Antibody Fv variants against the periplasmic mercury ion-binding protein

The target is the periplasmic mercury ion-binding protein: MRKQLVLAMFLTLLSMSTWAASQTVTLSVPDMTCSACPITVKLALSKVEGVSQVSVSYPDREAVVTFDDALTSIEALTEATSDAGYPSTPTASEATPEGQ

The starting Fv, numbered sequentially along each chain, is: VH: EVQLVQSGAEVKKPGASVKVSCKASGYAFDVFLYHWVRQAPGQGLEWIGGIIPLLGSTVYRRKFQGRVTMTADTSTSTVYMELSSLRSEDTAVYYCARNLGPAGLAVWGQGTLVTVSS VL: DVQVTQSPSSLSASVGDRVTITCRSSQSLEDEDGIITLSWYLHKPGKAPQLLIYEASKRASGVPDRFSGSGSGTDFTLTISSLQPEDFATYYCMQEYGLPRTFGQGTKVEIK

In silico complex, binder last:
């Protein structure tokens, strides 16, 4: 009885922890219009704690960011690009993607 | 607001070196290309080179290659330009500058007068 | 290297005059995406240069409407529609198409 209740509570806590792991977001970055612009955007995003991967597409004016949503957020990512002079917005369909 | 504050004026003899500092304030220091530009008396603006502090990547105008060294200190948010083997024609006001987003050189230091006299 | 050349080297004008300065590049400053990599700066003795125009025609933040830029390819123009007392300065174009960055030789606008 007591061990089964503790196990159920422990499994519930593990489930909650595993649901908030890694996410991927696509950011539109329309002001990437110069040869050095993609480098600065990539560096600004890569510096954010919890970011594990940044892929920048100059032709598409987009950045794809993989991050740990326990450490950071989409808002922190868009703030990082804005602070670097490159305001960004998530695409509507991918604003809060789950995992990979 | 981003500001660039440079070190004070310097007087040097020919053959010496000078190191000018440029301290950045505001958000994110080390992800930008910082430029150095000078103006000699009676002359126009002349681009010298630049540095991206996070990467340590530098680019110098060919005219200055071998005499100029640009460095950065992330802990103090400061970029440096050192010019060696000074000549009288190196007398100038030296500026640091930075882009703000896609705009050109939107942020400038106040300038540092370097005088080279025998 | 990309070279830019300004004309005239100097001019004299009165408050209220329309002033036109040209900048010519040794090659097109338009990149593959159609972005024109030319900027204009105002410089007064004892002060840092001030960005006026970027991407040939876009005014920087806080720059008055009397300043406008135009041009494409190799030929660019800065226009001051009605010169004000604070506009007596030296003006520079700069190309950002490539490295090294290069400035025009400057155009000094003096009071008549």
């Amino acid at each position: 009885m007591r061990k089964q209740l503790v196990l159920a509570m422990f499994l519930t806590l593990l489930s909650m922890s595993t649901w908030a792991a890694s996410q991927t977001v696509t950011l539109s970055v329309p002001d990437m219009t110069c040869s050095a612009c993609p480098i600065t955007v990539k560096l600004a995003l890569s510096k954010v704690e919890g970011v594990s991967q940044v892929s920048v597409s100059y032709p598409d004016r987009e950045a794809v960011v993989t991050f740990d949503d326990a450490l950071t957020s989409i808002e922190a990512l868009t703030e990082a690009t804005s602070d670097a002079g490159y305001p960004s917005t998530p695409t509507a369909s991918e604003a809060t993607p789950e995992g990979q | 607001e981003v500001q660039l504050v440079q070190s004070g004026a310097e007087v040097k003899k020919p053959g010496a070196s000078v190191k000018v500092s440029c301290k950045a304030s505001g958000y994110a220091f080390d992800v930008f290309l910082y430029h150095w530009v000078r103006q000699a008396p009676g002359q126009g603006l002349e681009w010298i080179g630049g540095i991206i502090p996070l990467l340590g990547s530098t680019v110098y105008r060919r005219k200055f290659q071998g005499r100029v060294t640009m460095t950065a200190d992330t802990s103090t948010s400061t970029v440096y330009m050192e010019l060696s083997s000074l000549r009288s024609e190196d007398t100038a006001v030296y500026y640091c500058a930075r882009n703000l987003g896609p705009a050109g050189l939107a942020v400038w230091g106040q300038g540092t007068l370097v005088t080279v006299s025998s | 290297d990309v070279q830019v050349t300004q004309s005239p080297s100097s001019l004299s004008a009165s408050v209220g005059d329309r002033v036109t300065i040209t900048c010519r590049s040794s090659q097109s400053l338009e990149d593959e995406d159609g972005i024109i990599t030319l900027s204009w700066y105002l410089h007064k003795p004892g002060k840092a240069p001030q960005l006026l125009i970027y991407e040939a025609s876009k005014r920087a933040s806080g720059v008055p409407d009397r300043f406008s830029g135009s041009g494409s390819g190799t030929d660019f123009t800065l226009t001051i529609s009605s010169l004000q007392p604070e506009d007596f300065a030296t003006y520079y174009c700069m190309q950002e198409y490539g490295l090294p960055r290069t400035f025009g030789q400057g155009t000094k606008v003096e009071i008549k």

All structures and binding effects described here are computed, and none has been measured.

The first mutant carries leucine in place of heavy Val31 and isoleucine in place of heavy Leu55. Both original residues touch target Leu43, and the valine also meets target Thr40, with a backbone hydrogen bond. The mutant is disfavored by the calculation, so the starting design remains the template. No reliable binding geometry emerges, leaving the cause open.

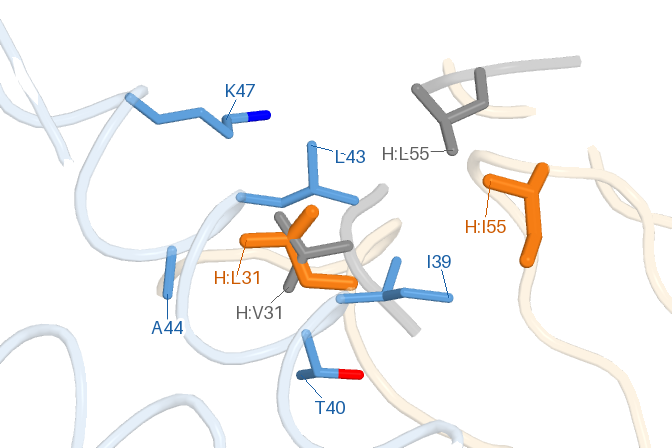
Heavy Val31 to leucine and Leu55 to isoleucine near target Thr40 and Leu43, with old side chains gray, new ones orange and target residues blue. Throughout, dashed lines are the polar contacts of just the one model drawn; the text counts only contacts that most of the models share.

The next mutant has tyrosine in place of light Asp33, which touches target Tyr58 and forms a salt bridge with Arg61, and asparagine in place of light Ile35, which rests against target Thr33. It ranks higher and becomes the template. The tyrosine lies against target Tyr58 and Pro59, while the asparagine keeps the Thr33 contact and hydrogen-bonds to Tyr58. These gains apparently outweigh losing the salt bridge and the links from heavy Val31 to target Thr40 and heavy Leu54 to target Lys47.

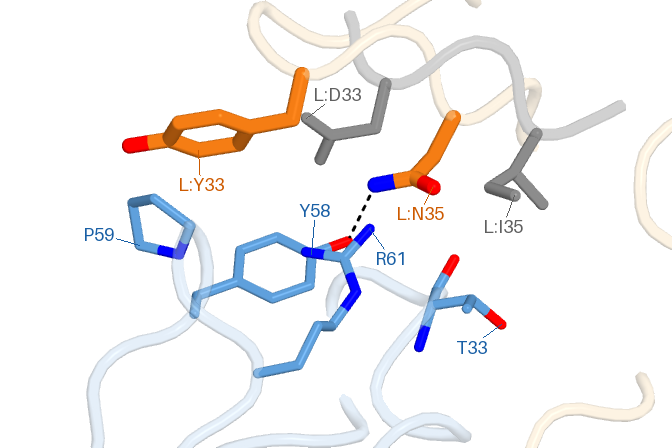
Light Asp33 to tyrosine and Ile35 to asparagine, with target Thr33, Tyr58, Pro59 and Arg61.

Histidine in place of heavy Tyr27, which contacts target Asp83, is paired with glutamate in place of heavy Asp30, the salt-bridge partner of target Lys47. The ranking hardly moves, and the template stays. Both interactions survive, suggesting that another ring and a longer acid serve about equally well.

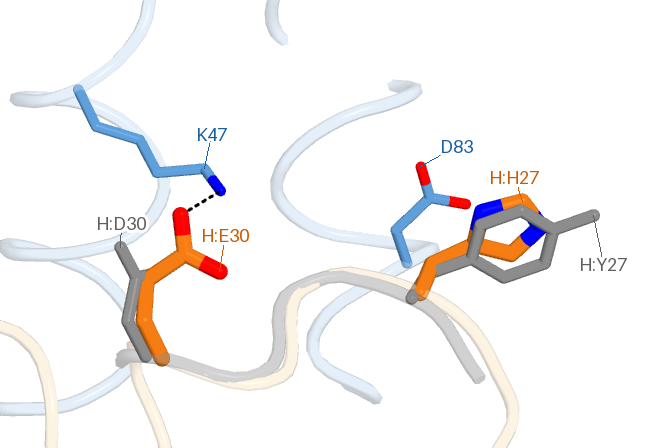
Heavy Tyr27 to histidine and Asp30 to glutamate, with target Lys47 and Asp83.

Isoleucine in place of heavy Leu55, against target Leu43, now accompanies aspartate in place of light Glu96, which has a backbone hydrogen bond to target Ser35. The mutant comes out level in the prediction and is not kept. Both new residues only graze the target, a loss perhaps offset by heavy Val31 reaching target Ala44.

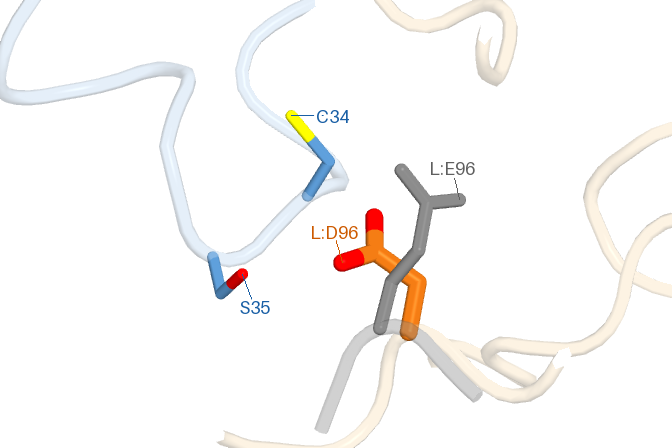
Light Glu96 to aspartate, with target Cys34 and Ser35.

Another mutant puts threonine in place of light Tyr33, which lies against target Tyr58 and Pro59, and lysine in place of light Arg101, which brushes target Ala36. The calculation has no clear preference, so the template stands. The lysine makes no lasting contact, but the threonine touches target Pro59 and hydrogen-bonds to Arg61, which may compensate for the missing ring.

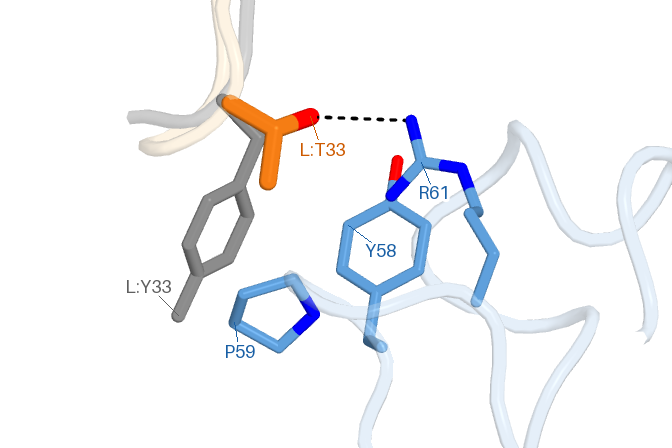
Light Tyr33 to threonine, with target Tyr58, Pro59 and Arg61.

Valine in place of heavy Leu54, a neighbor of target Leu43, comes with histidine in place of light Asn35, which touches target Thr33 and hydrogen-bonds to Tyr58. This is expected to be a much weaker binder. Its placement is uncertain, so reduced hydrophobic contact and a disturbed hydrogen bond are only possible explanations.

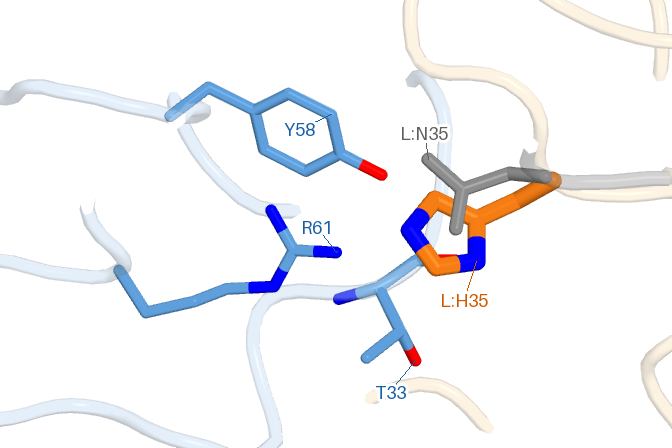
Light Asn35 to histidine, with target Thr33, Tyr58 and Arg61.

Next come glutamine in place of heavy Pro102, which meets target Asp31, and aspartate in place of light Tyr33, beside target Tyr58 and Pro59. The pair ranks far lower and yields no dependable complex. Since the starting design accommodates this aspartate, suspicion falls on losing the proline, which may stiffen its loop, although its effect is not isolated.

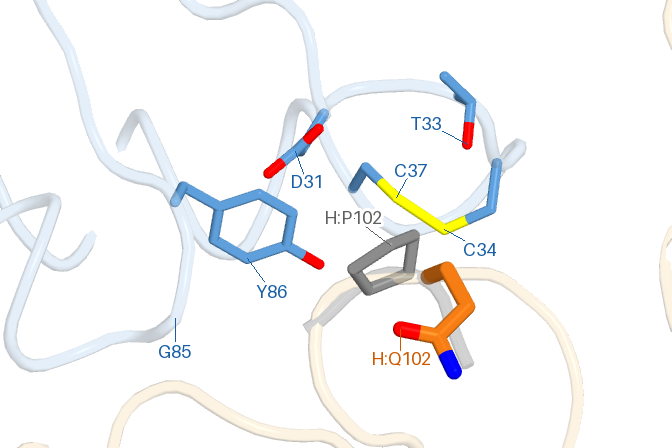
Heavy Pro102 to glutamine, with target Asp31, Cys34 and Tyr86.

Threonine in place of light Lys58, which has no persistent target contact, is combined with proline in place of light Arg101, marginally in reach of target Ala36. The mutant comes out behind in the prediction. Neither new residue engages the target, and the contacts do not explain the result.

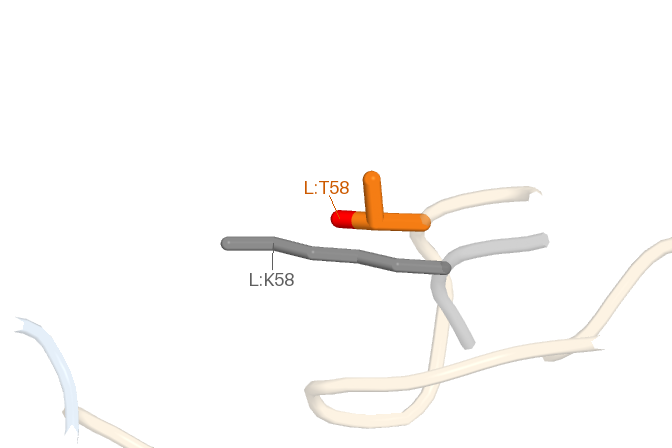
Light Lys58 to threonine, with no target residue close enough to show.

Methionine in place of heavy Val31 and lysine in place of heavy Ile52 alter residues that touch target Leu43, the latter only faintly. The calculation strongly disfavors the pair. No trustworthy geometry results, though added length and a charge may be poorly tolerated beside this hydrophobic helix surface.

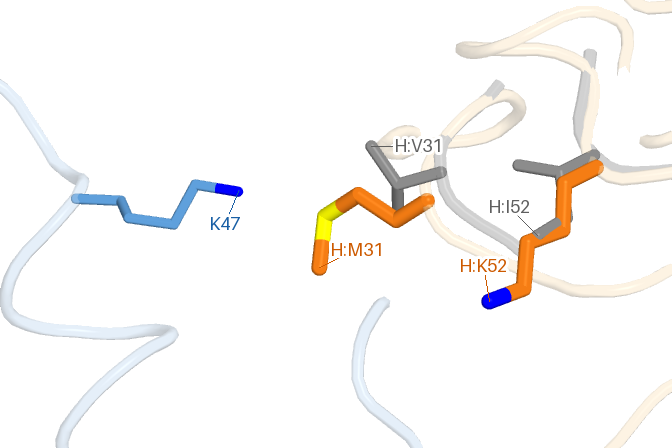
Heavy Val31 to methionine and Ile52 to lysine, with target Lys47 and the old binder overlaid on the new pose.

Phenylalanine in place of heavy Ile52, at the edge of target Leu43, is tried with lysine in place of heavy Pro102, against target Asp31. The mutant falls far behind in the prediction. Its contacts cannot be assigned with confidence; crowding by the ring or a looser loop could each contribute.

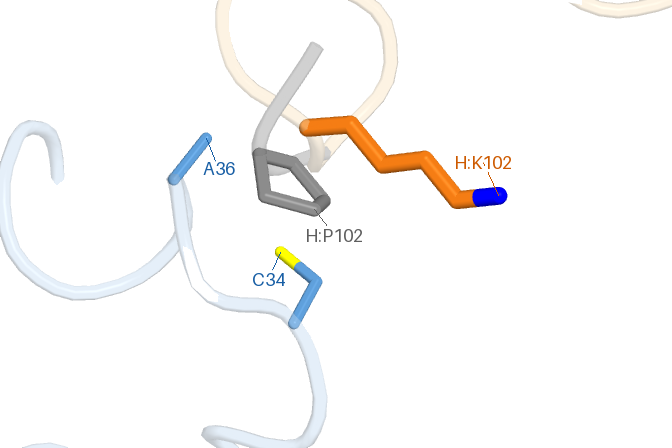
Heavy Pro102 to lysine, with target Cys34 and Ala36 and the old binder overlaid on the new pose.

The following mutant has phenylalanine in place of heavy Leu54, which contacts target Leu43, and leucine in place of heavy Gly101, which makes a backbone hydrogen bond to target Tyr86. It ranks lower. The phenylalanine meets target Lys47 instead, and the leucine touches target Asp31 and Tyr86 without that bond. Heavy Pro102 loses target Asp31 and light Glu55 loses its hydrogen bond to target Thr33, suggesting that added bulk displaces existing interactions.

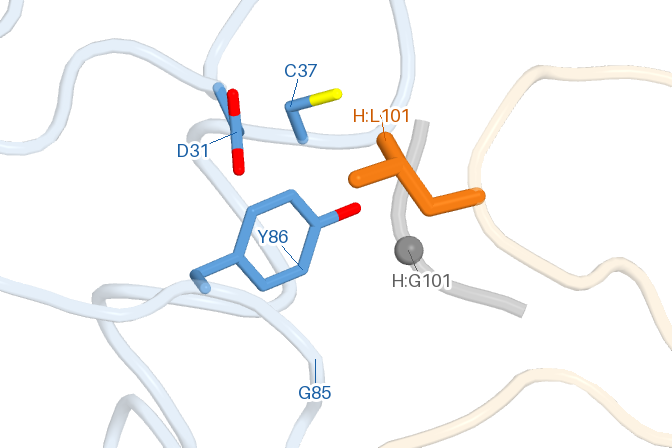
Heavy Gly101 to leucine, with target Asp31, Cys37, Gly85 and Tyr86.

Tryptophan in place of heavy Val31, beside target Leu43, is joined by methionine in place of light Tyr33, against target Tyr58 and Pro59. A much weaker binder is expected, and the complex is poorly defined. Because light position 33 tolerates threonine, the bulky tryptophan seems the likelier cause.

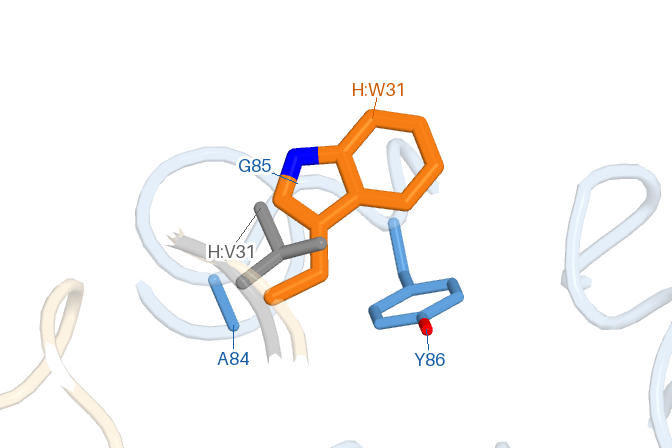
Heavy Val31 to tryptophan, with target Ala84, Gly85 and Tyr86 and the old binder overlaid on the new pose.

Tyrosine in place of heavy Asp30 and phenylalanine in place of heavy Leu54 change the partners of target Lys47 and Leu43, respectively. This mutant is heavily disfavored by the calculation. Its contacts are uncertain, but tyrosine cannot supply the salt bridge, which may compound any cost of the phenylalanine.

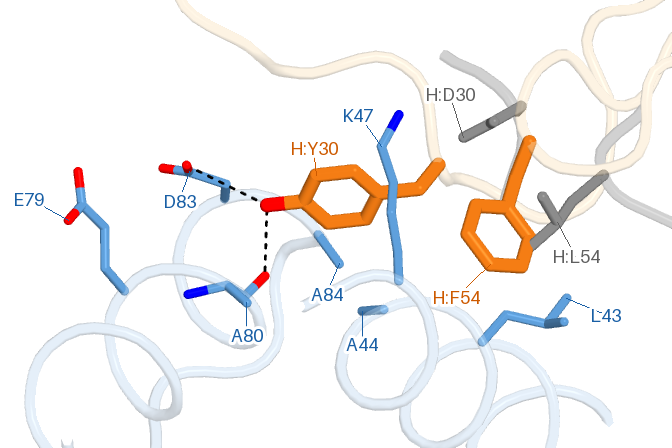
Heavy Asp30 to tyrosine and Leu54 to phenylalanine, with target Leu43, Lys47 and Asp83.

Proline in place of heavy Leu33, which has no stable target contact, accompanies isoleucine in place of light Asn35, the partner of target Thr33 and Tyr58. The combination ranks lower. The proline skims target Ala36 and Thr40, while the isoleucine retains Thr33 but cannot hydrogen-bond to Tyr58, a plausible source of the decline.

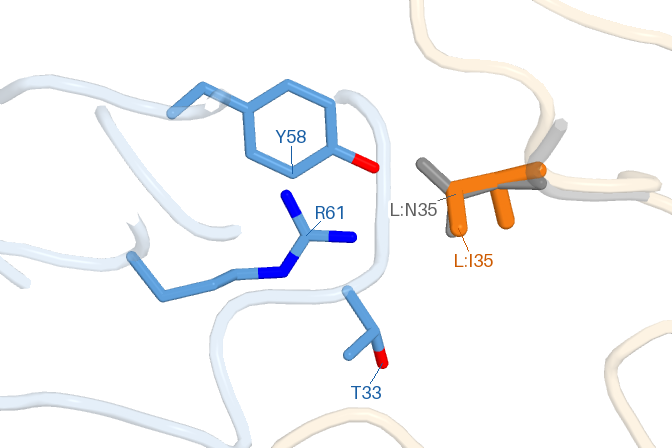
Light Asn35 to isoleucine, with target Thr33, Tyr58 and Arg61.

Phenylalanine in place of light Thr37, which makes no sustained contact, is paired with lysine in place of light Tyr97, which grazes target Ser35. The mutant comes out far ahead in the prediction and becomes the template. The new ring lies against target Cys34 and Ser35, whereas the lysine remains peripheral. Light Arg101 gains a hydrogen bond to target Ser35, and heavy Val31 recovers its backbone bond to target Thr40. Filling space beside the target loop probably helps, though the two substitutions are not tested separately.

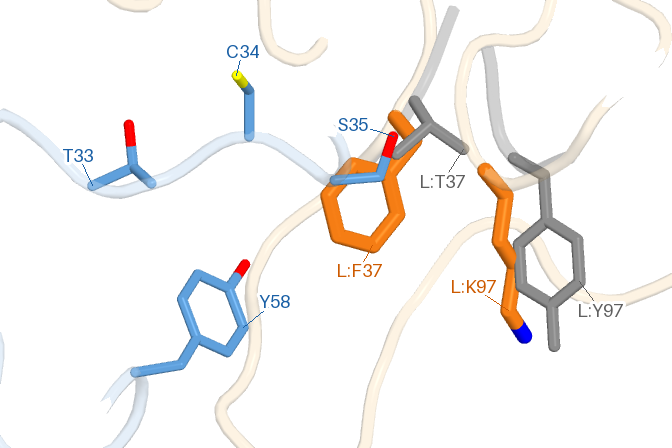
Light Thr37 to phenylalanine and Tyr97 to lysine, with target Thr33, Cys34, Ser35 and Tyr58.

On this template, isoleucine in place of heavy Leu55, against target Leu43, comes with alanine in place of heavy Leu105, which lacks a regular target contact. The mutant is favored by the calculation and is kept. The isoleucine holds Leu43, the alanine stays out of contact, and heavy Ile52 now meets target Ile39. A subtle repacking may be responsible, but the isoleucine brings no gain in its earlier pairings and cannot take the credit alone.

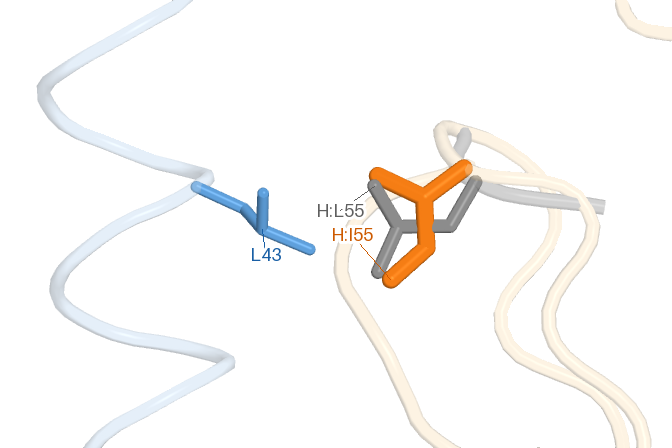
Heavy Leu55 to isoleucine, with target Leu43.

This last mutant is the best overall and ranks far higher than the start. It carries light Tyr33, Asn35, Phe37 and Lys97 with heavy Ile55 and Ala105, and its interface is predicted with confidence.

Its sequence is: VH: EVQLVQSGAEVKKPGASVKVSCKASGYAFDVFLYHWVRQAPGQGLEWIGGIIPLIGSTVYRRKFQGRVTMTADTSTSTVYMELSSLRSEDTAVYYCARNLGPAGAAVWGQGTLVTVSS VL: DVQVTQSPSSLSASVGDRVTITCRSSQSLEDEYGNIFLSWYLHKPGKAPQLLIYEASKRASGVPDRFSGSGSGTDFTLTISSLQPEDFATYYCMQEKGLPRTFGQGTKVEIK

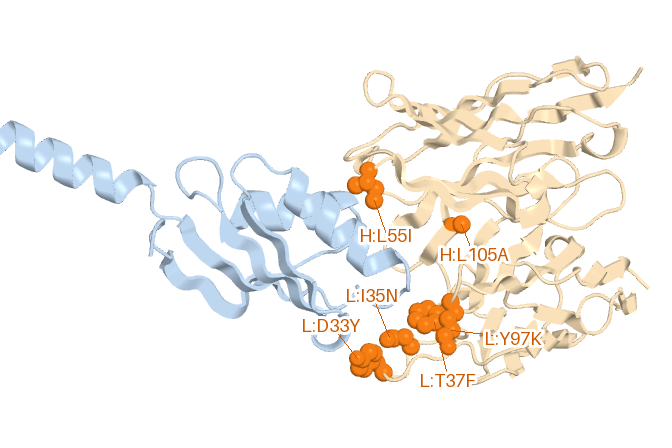
The final complex, with the target pale blue, the binder pale orange and side chains that differ from the start as orange spheres.

In the light chain, the predictions favor an aromatic residue at position 37 against target Cys34 and Ser35, seen only together with light Lys97, and a small polar residue at 35, where asparagine ultimately hydrogen-bonds to target Tyr58 and Arg61. Light position 33 accepts tyrosine or threonine beside target Pro59. Hydrogen bonds from light Asp31, Glu55, Glu96 and Arg101 complete this surface around target Thr33, Ser35 and Tyr58.

In the heavy chain, they favor moderately sized aliphatic residues at 31, 52, 54 and 55 along the target helix bearing Leu43, an acid at 30 for target Lys47, and rings at 27 and 32 near target Asp83 and Ala84. Heavy Gly101 and Pro102 appear best retained opposite target Tyr86 and Asp31. With the caution that every substitution is tested in a pair, the predictions argue against enlarging heavy Val31, putting a ring or charge at heavy 52, resizing heavy Leu54, or giving up the polar interactions of heavy Asp30 and light Asn35.